# Side-chain swaps in a nanobody against a cupredoxin-like domain-containing protein

The target was a cupredoxin-like domain-containing protein from Tessaracoccus.

Target sequence: MRRLLVLLTAMLSVGCTAPTADPVTVELDVPEAGIAQPLEQHVDLGAEVTLRITSAVDDELHVHGYELHIVTPAGETVEEVFEADMSGSYEIESHQAGQVYMNLIVS

Starting nanobody, numbered sequentially along the chain: QLQLVESGGGLVQAGGSMRLSCAASGFTLDGYTGWHRQAPGKQRELVAKIIDDATYYDDSVKGRFTISRDNTKNTVYLQMNSLKVEDTAVYYCAAGSPERPGFFAYWGQGTQVTVSS

All structures and outcomes below came from computation, and none from measurement.

## 1. Y56W

The swap evaluated was Y56W, and the mutant was predicted to bind more tightly than the starting design. In CDR2, Y56 had packed against target M86 and hydrogen-bonded to both the side chain and backbone of target S87. Tryptophan kept the packing and the backbone bond, and its larger ring may have covered the methionine better. This mutant became the template, the best design so far and the basis for further swaps.

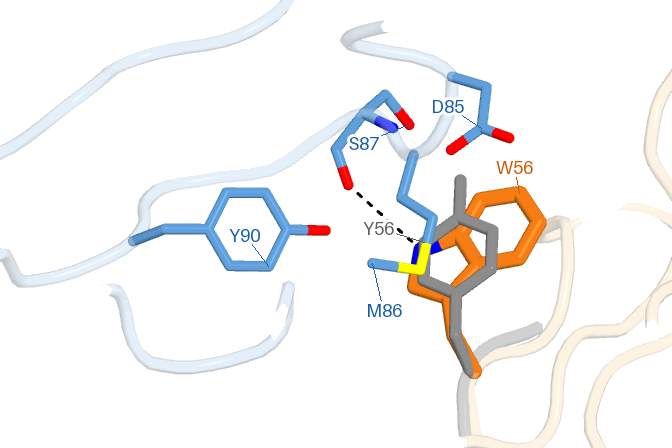
Y56W beside target D85, M86, S87 and Y90, with the old side chain gray, the new one orange and target residues blue. Only one of the repeated predictions is pictured each time, with dashes for its possible hydrogen bonds; the text goes by what most predictions agree on, which may be fewer bonds.

## 2. K49D

Under K49D, predicted affinity fell sharply. K49 in CDR2 had formed a salt bridge with target D85 and lain against M86, whereas the mutant could not be placed reliably on the target. Aspartate probably turned an attraction into a repulsion between acids. The template kept K49.

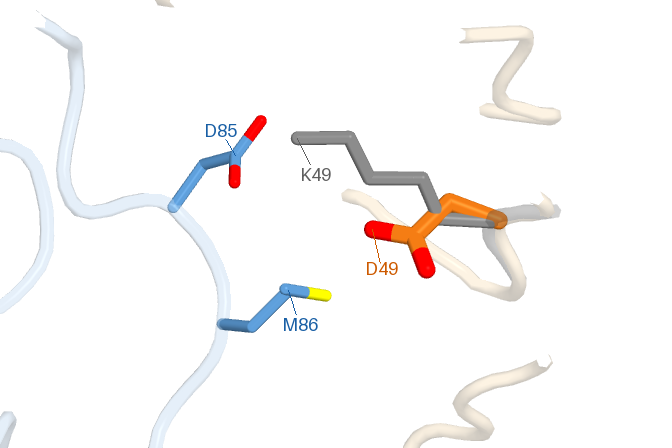
K49D laid onto the template's pose, with target D85 and M86.

## 3. W56V

When W56V was introduced, binding was predicted to weaken greatly. No dependable pose emerged for the mutant. Valine is short and has no side-chain hydrogen-bond donor, so it presumably could neither cover target M86 nor engage the S87 backbone as tryptophan had. W56 was retained.

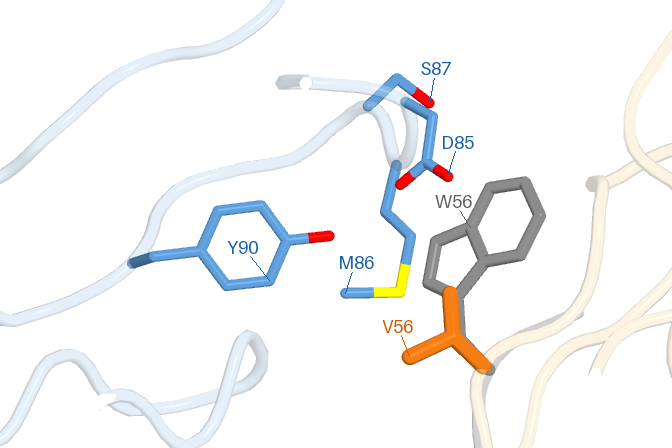
W56V laid onto the template's pose, near target M86 and S87.

## 4. I51V

The swap under test was I51V, and the mutant was predicted to bind about as tightly as the template. I51 in CDR2 had rested against target Y66 and E67. Valine, also β-branched but a carbon smaller, touched only E67 in a shifted pose, suggesting that the Y66 contact was dispensable here. The template kept I51.

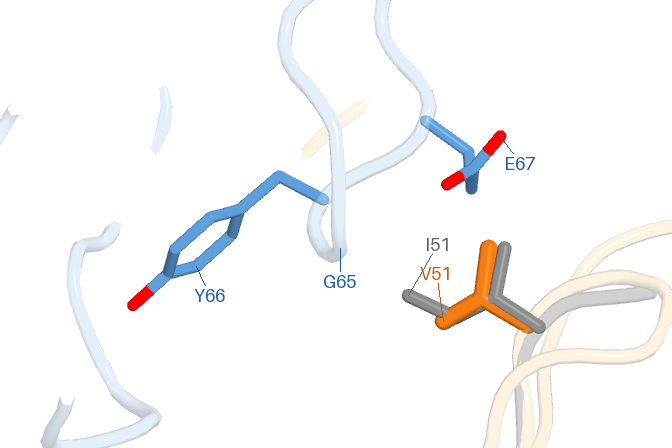
I51V with target G65, Y66 and E67, the template laid onto the new pose.

## 5. F103H

With F103H, modelled affinity dropped steeply. F103 in CDR3 had nestled against the target's strand residues E48, V81, F82 and E83, but the mutant's position was uncertain. The smaller, more polar histidine ring was probably a poor match for this partly hydrophobic patch. The swap was dropped.

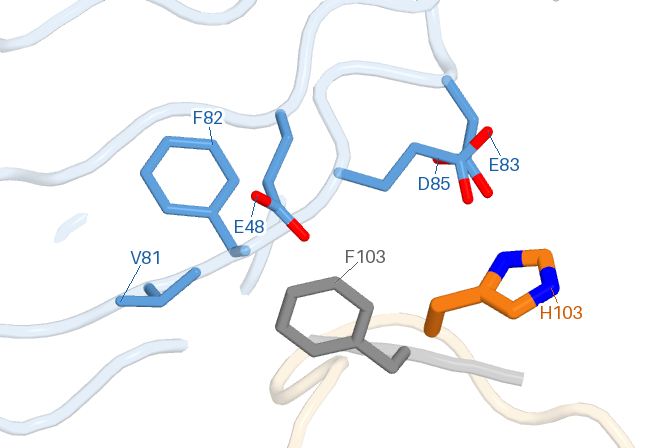
F103H among target E48, V81, F82, E83 and D85.

## 6. G31N

Once G31N was introduced, binding was predicted to improve greatly. Neither glycine nor asparagine at this CDR1 position touched the target consistently, so direct contacts did not explain the result. Elsewhere, binder A54 gained packing against target E67, and binder R100 gained a salt bridge with target E48. Replacing a flexible glycine may have settled the neighboring loops. This mutant, carrying Y56W+G31N, became the template.

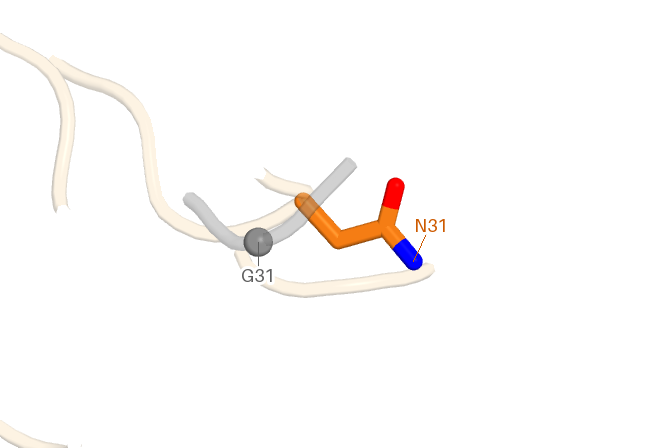
G31N with the previous template laid onto the new pose and no target residue near enough to draw.

## 7. F103A

The swap examined was F103A, and the resulting nanobody was a far looser predicted binder than the template. It had no well-defined placement on the target. Cutting the side chain to a methyl group removed the ring that had met target E48, V81, F82 and E83, probably leaving that patch uncovered. F103 stayed.

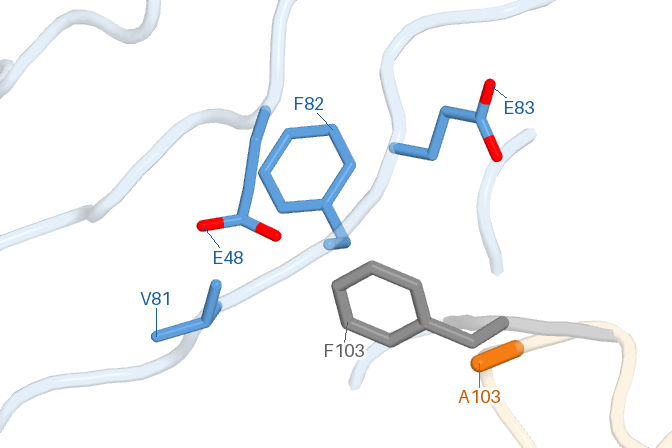
F103A laid onto the template's pose, with target E48, V81, F82 and E83.

## 8. K49R

Under K49R, computed affinity went down markedly. Arginine preserved the salt bridge with target D85 and the packing against M86. Binder W56 gained a hydrogen bond to target Y90, binder I51 lost target Y66, and binder D52 no longer sat near the like-charged target E67. These mixed changes did not clearly explain the loss, although the bulkier guanidinium group may have fitted less well. The template kept lysine.

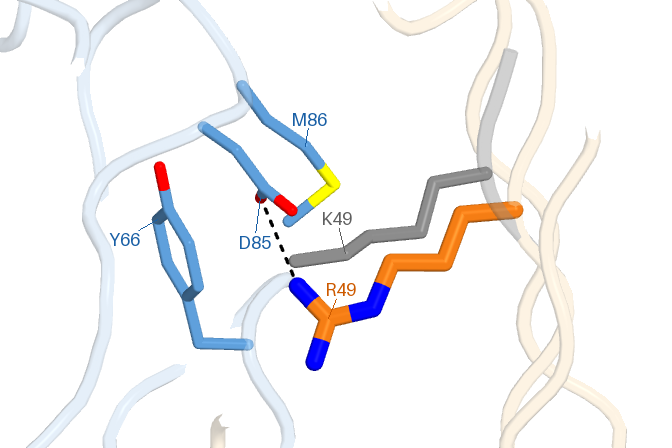
K49R beside target Y66, D85 and M86.

## 9. G102S

Introducing G102S was predicted to weaken binding substantially. G102 in CDR3 had made a backbone-to-backbone hydrogen bond with target E83. Serine lost that bond and leaned on target F82 instead. Even a small side chain apparently hindered the close approach of loop and strand. The swap was not kept.

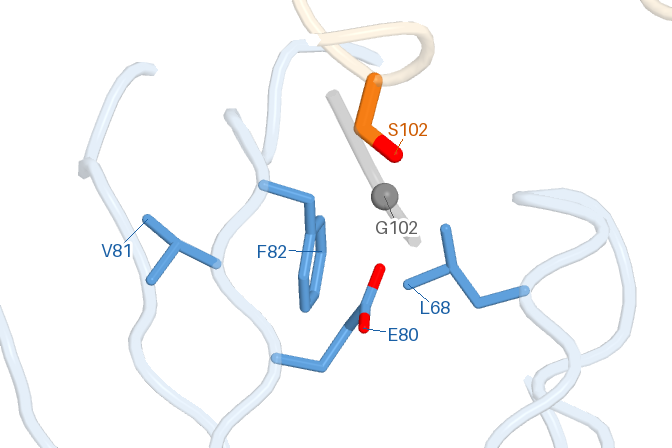
G102S near target L68, E80, V81 and F82.

## 10. F104Y

The swap assessed was F104Y, and the mutant was predicted to bind much more loosely than the template. F104 in CDR3 had only grazed target D85. Tyrosine hydrogen-bonded to that aspartate, but the pose shifted and binder A54 parted from target E67. Accommodating the hydroxyl may have cost more than the new bond returned. F104 was retained.

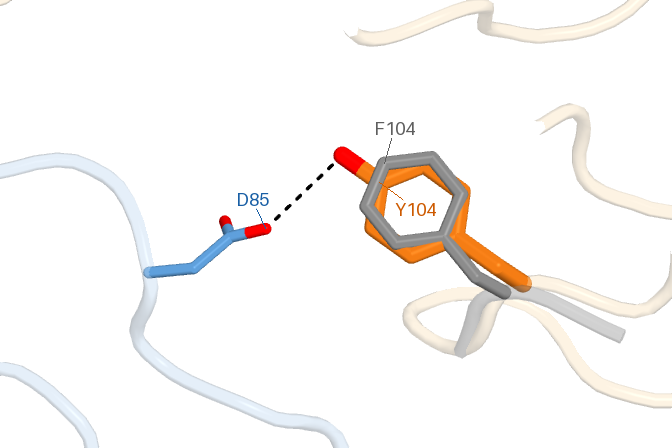
F104Y next to target D85.

## 11. G102V

Under G102V, predicted affinity declined sharply. The mutant could not be positioned with confidence. As with serine, the added side chain probably obstructed the backbone pairing that glycine had made with target E83, and valine also permits fewer backbone conformations. The template was unchanged.

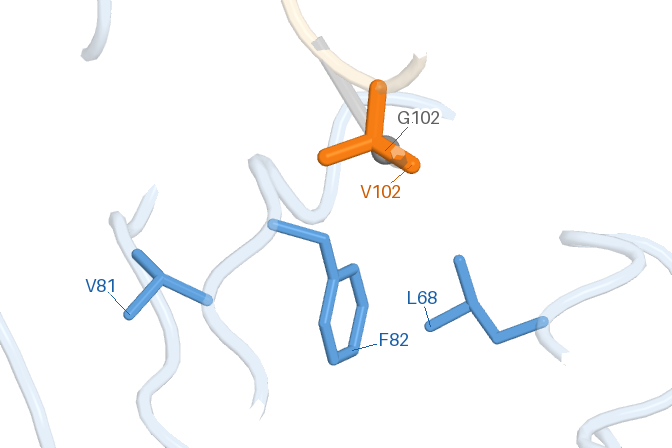
G102V near target L68, V81 and F82.

## 12. F104N

When F104N was introduced, modelled binding became much weaker. Asparagine brushed target E83 as well as D85, while binder A54 lost target E67 and binder R100 lost its salt bridge with target E48. Together with F104Y, this suggested that a nonpolar ring here supported the shape of CDR3 despite scant target contact. The swap was set aside.

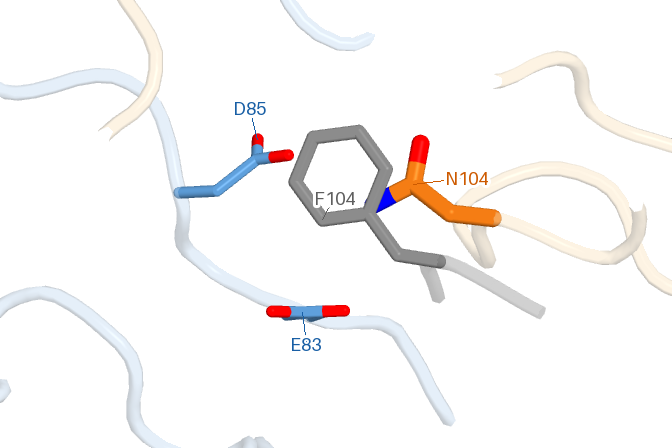
F104N beside target E83 and D85.

## 13. F103P

The swap evaluated was F103P, and it gave a far looser predicted binder than the template. The nanobody adopted a different pose, with proline against target G34 and A97 instead of the patch around F82. Like histidine and alanine, proline lacked the large hydrophobic surface that this patch seemed to need, and it may also have bent the loop. The template kept F103.

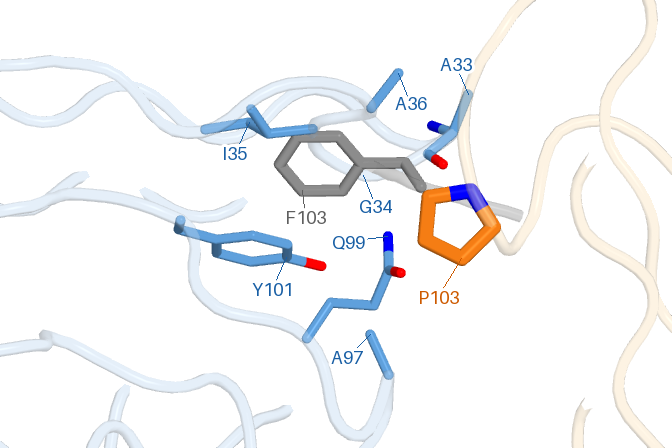
F103P near target G34 and A97, with the template laid onto the new pose.

## 14. R100Y

With R100Y, computed affinity fell steeply. R100 in CDR3 had paired with target E48, and no trustworthy pose was found for the mutant. Neutral tyrosine could not form that salt bridge, which plausibly accounted for the loss. R100 stayed.

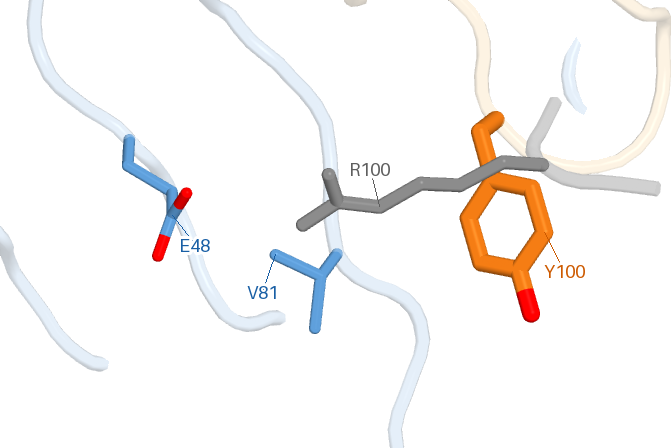
R100Y laid onto the template's pose, with target E48 and V81.

## 15. R100L

Introducing R100L was predicted to weaken binding greatly. The nanobody took a different pose, in which leucine had no consistent partner on the target. Neither an aromatic nor an aliphatic residue had substituted for arginine, pointing to a need for positive charge opposite target E48. The swap was dropped.

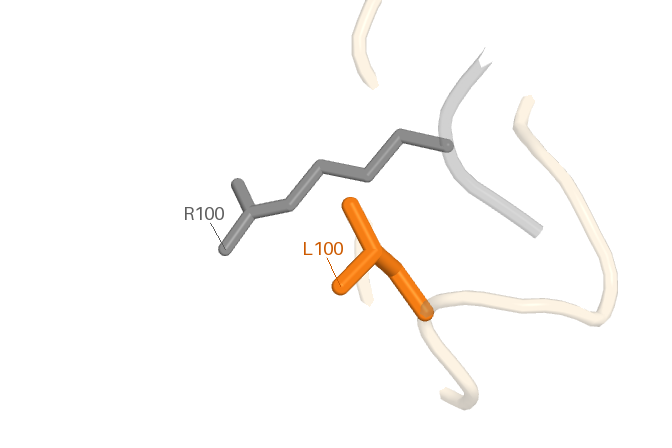
R100L with the template laid onto the new pose and no target residue within drawing range.

## 16. P101V

The swap under test was P101V, and the mutant was predicted to bind far less tightly than the template. P101 in CDR3 had only skimmed target E80 and V81, yet the mutant had no reliable placement. Such light contact did not explain the loss. Proline's rigidity may have oriented its binder neighbors R100 and G102. P101 was retained.

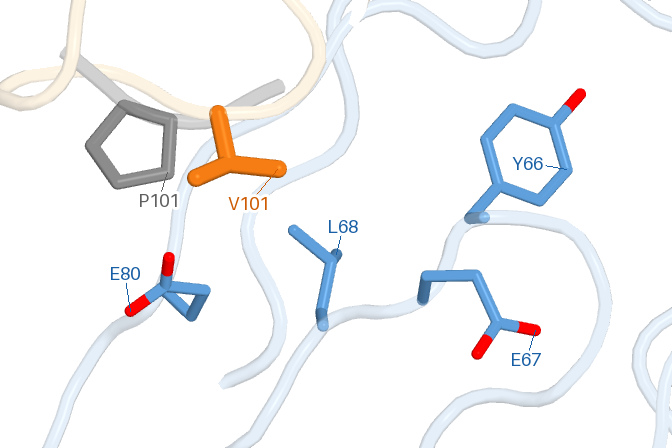
P101V laid onto the template's pose, with target Y66, E67, L68 and E80.

## 17. I51L

Under I51L, predicted affinity dropped markedly. In a shifted pose, leucine kept contact with target E67 but not Y66. Binder Y32 gained a hydrogen bond to the target G65 backbone, while binder A54 and the like-charged D52 both left target E67. Valine had given up Y66 at little cost, albeit in an earlier template, so leucine's different branching seemed the likelier cause. The template kept I51.

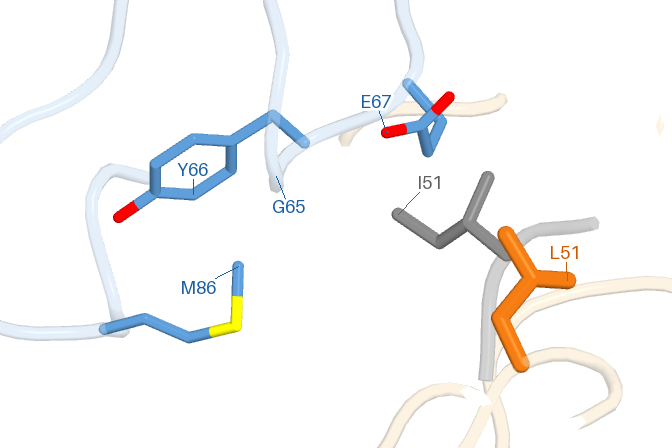
I51L among target G65, Y66, E67 and M86.

## 18. W56F

When W56F was introduced, binding was predicted to weaken greatly. Phenylalanine still lay against target M86 but could not hydrogen-bond to the S87 backbone, and binder A54 lost target E67. Tyrosine and tryptophan both combine a ring with a donor, which this site appeared to require. The swap was not kept.

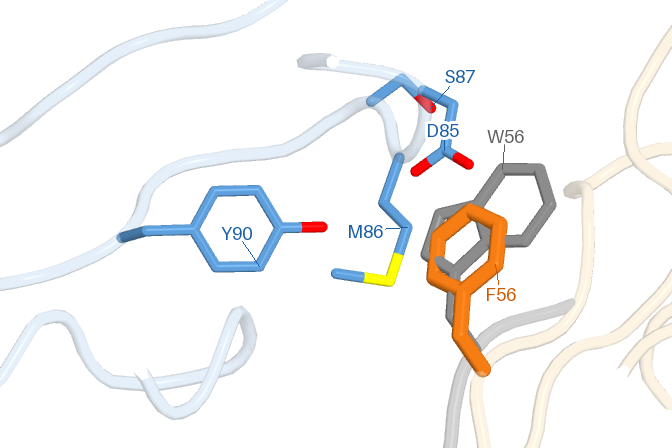
W56F beside target D85, M86, S87 and Y90.

## Final design and target preferences

The best design was Y56W+G31N, predicted to bind far more tightly than the start, through a confidently modelled interface.

Final sequence: QLQLVESGGGLVQAGGSMRLSCAASGFTLDNYTGWHRQAPGKQRELVAKIIDDATWYDDSVKGRFTISRDNTKNTVYLQMNSLKVEDTAVYYCAAGSPERPGFFAYWGQGTQVTVSS

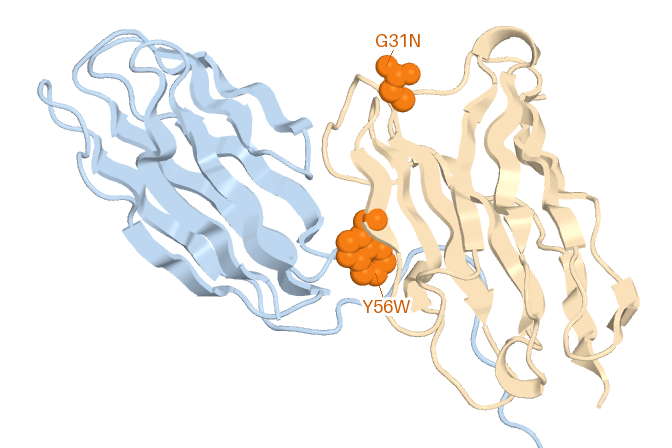
The final complex, with the target pale blue, the binder pale orange and the Y56W+G31N side chains as orange spheres.

The predictions favored positive charges facing the target's acids, with binder K49 at target D85 and binder R100 at target E48. Along the target strand from V81 to E83, they favored binder G102 for backbone pairing and F103 for hydrophobic packing. At binder position 56, a ring with a hydrogen-bond donor, preferably tryptophan, suited target M86 and S87, and at position 51 a β-branched isoleucine or valine suited the surface at target E67. Binder N31, P101 and F104 were preferred despite little or no target contact, perhaps because they shaped the loops.

The predictions disfavored removing or reversing those charges, adding a side chain at 102, shrinking the rings at 56 and 103, and adding polarity at 104. Even the conservative swaps K49R, I51L and F104Y carried large predicted penalties, so similar chemistry or a new hydrogen bond appeared to be no substitute for a close fit.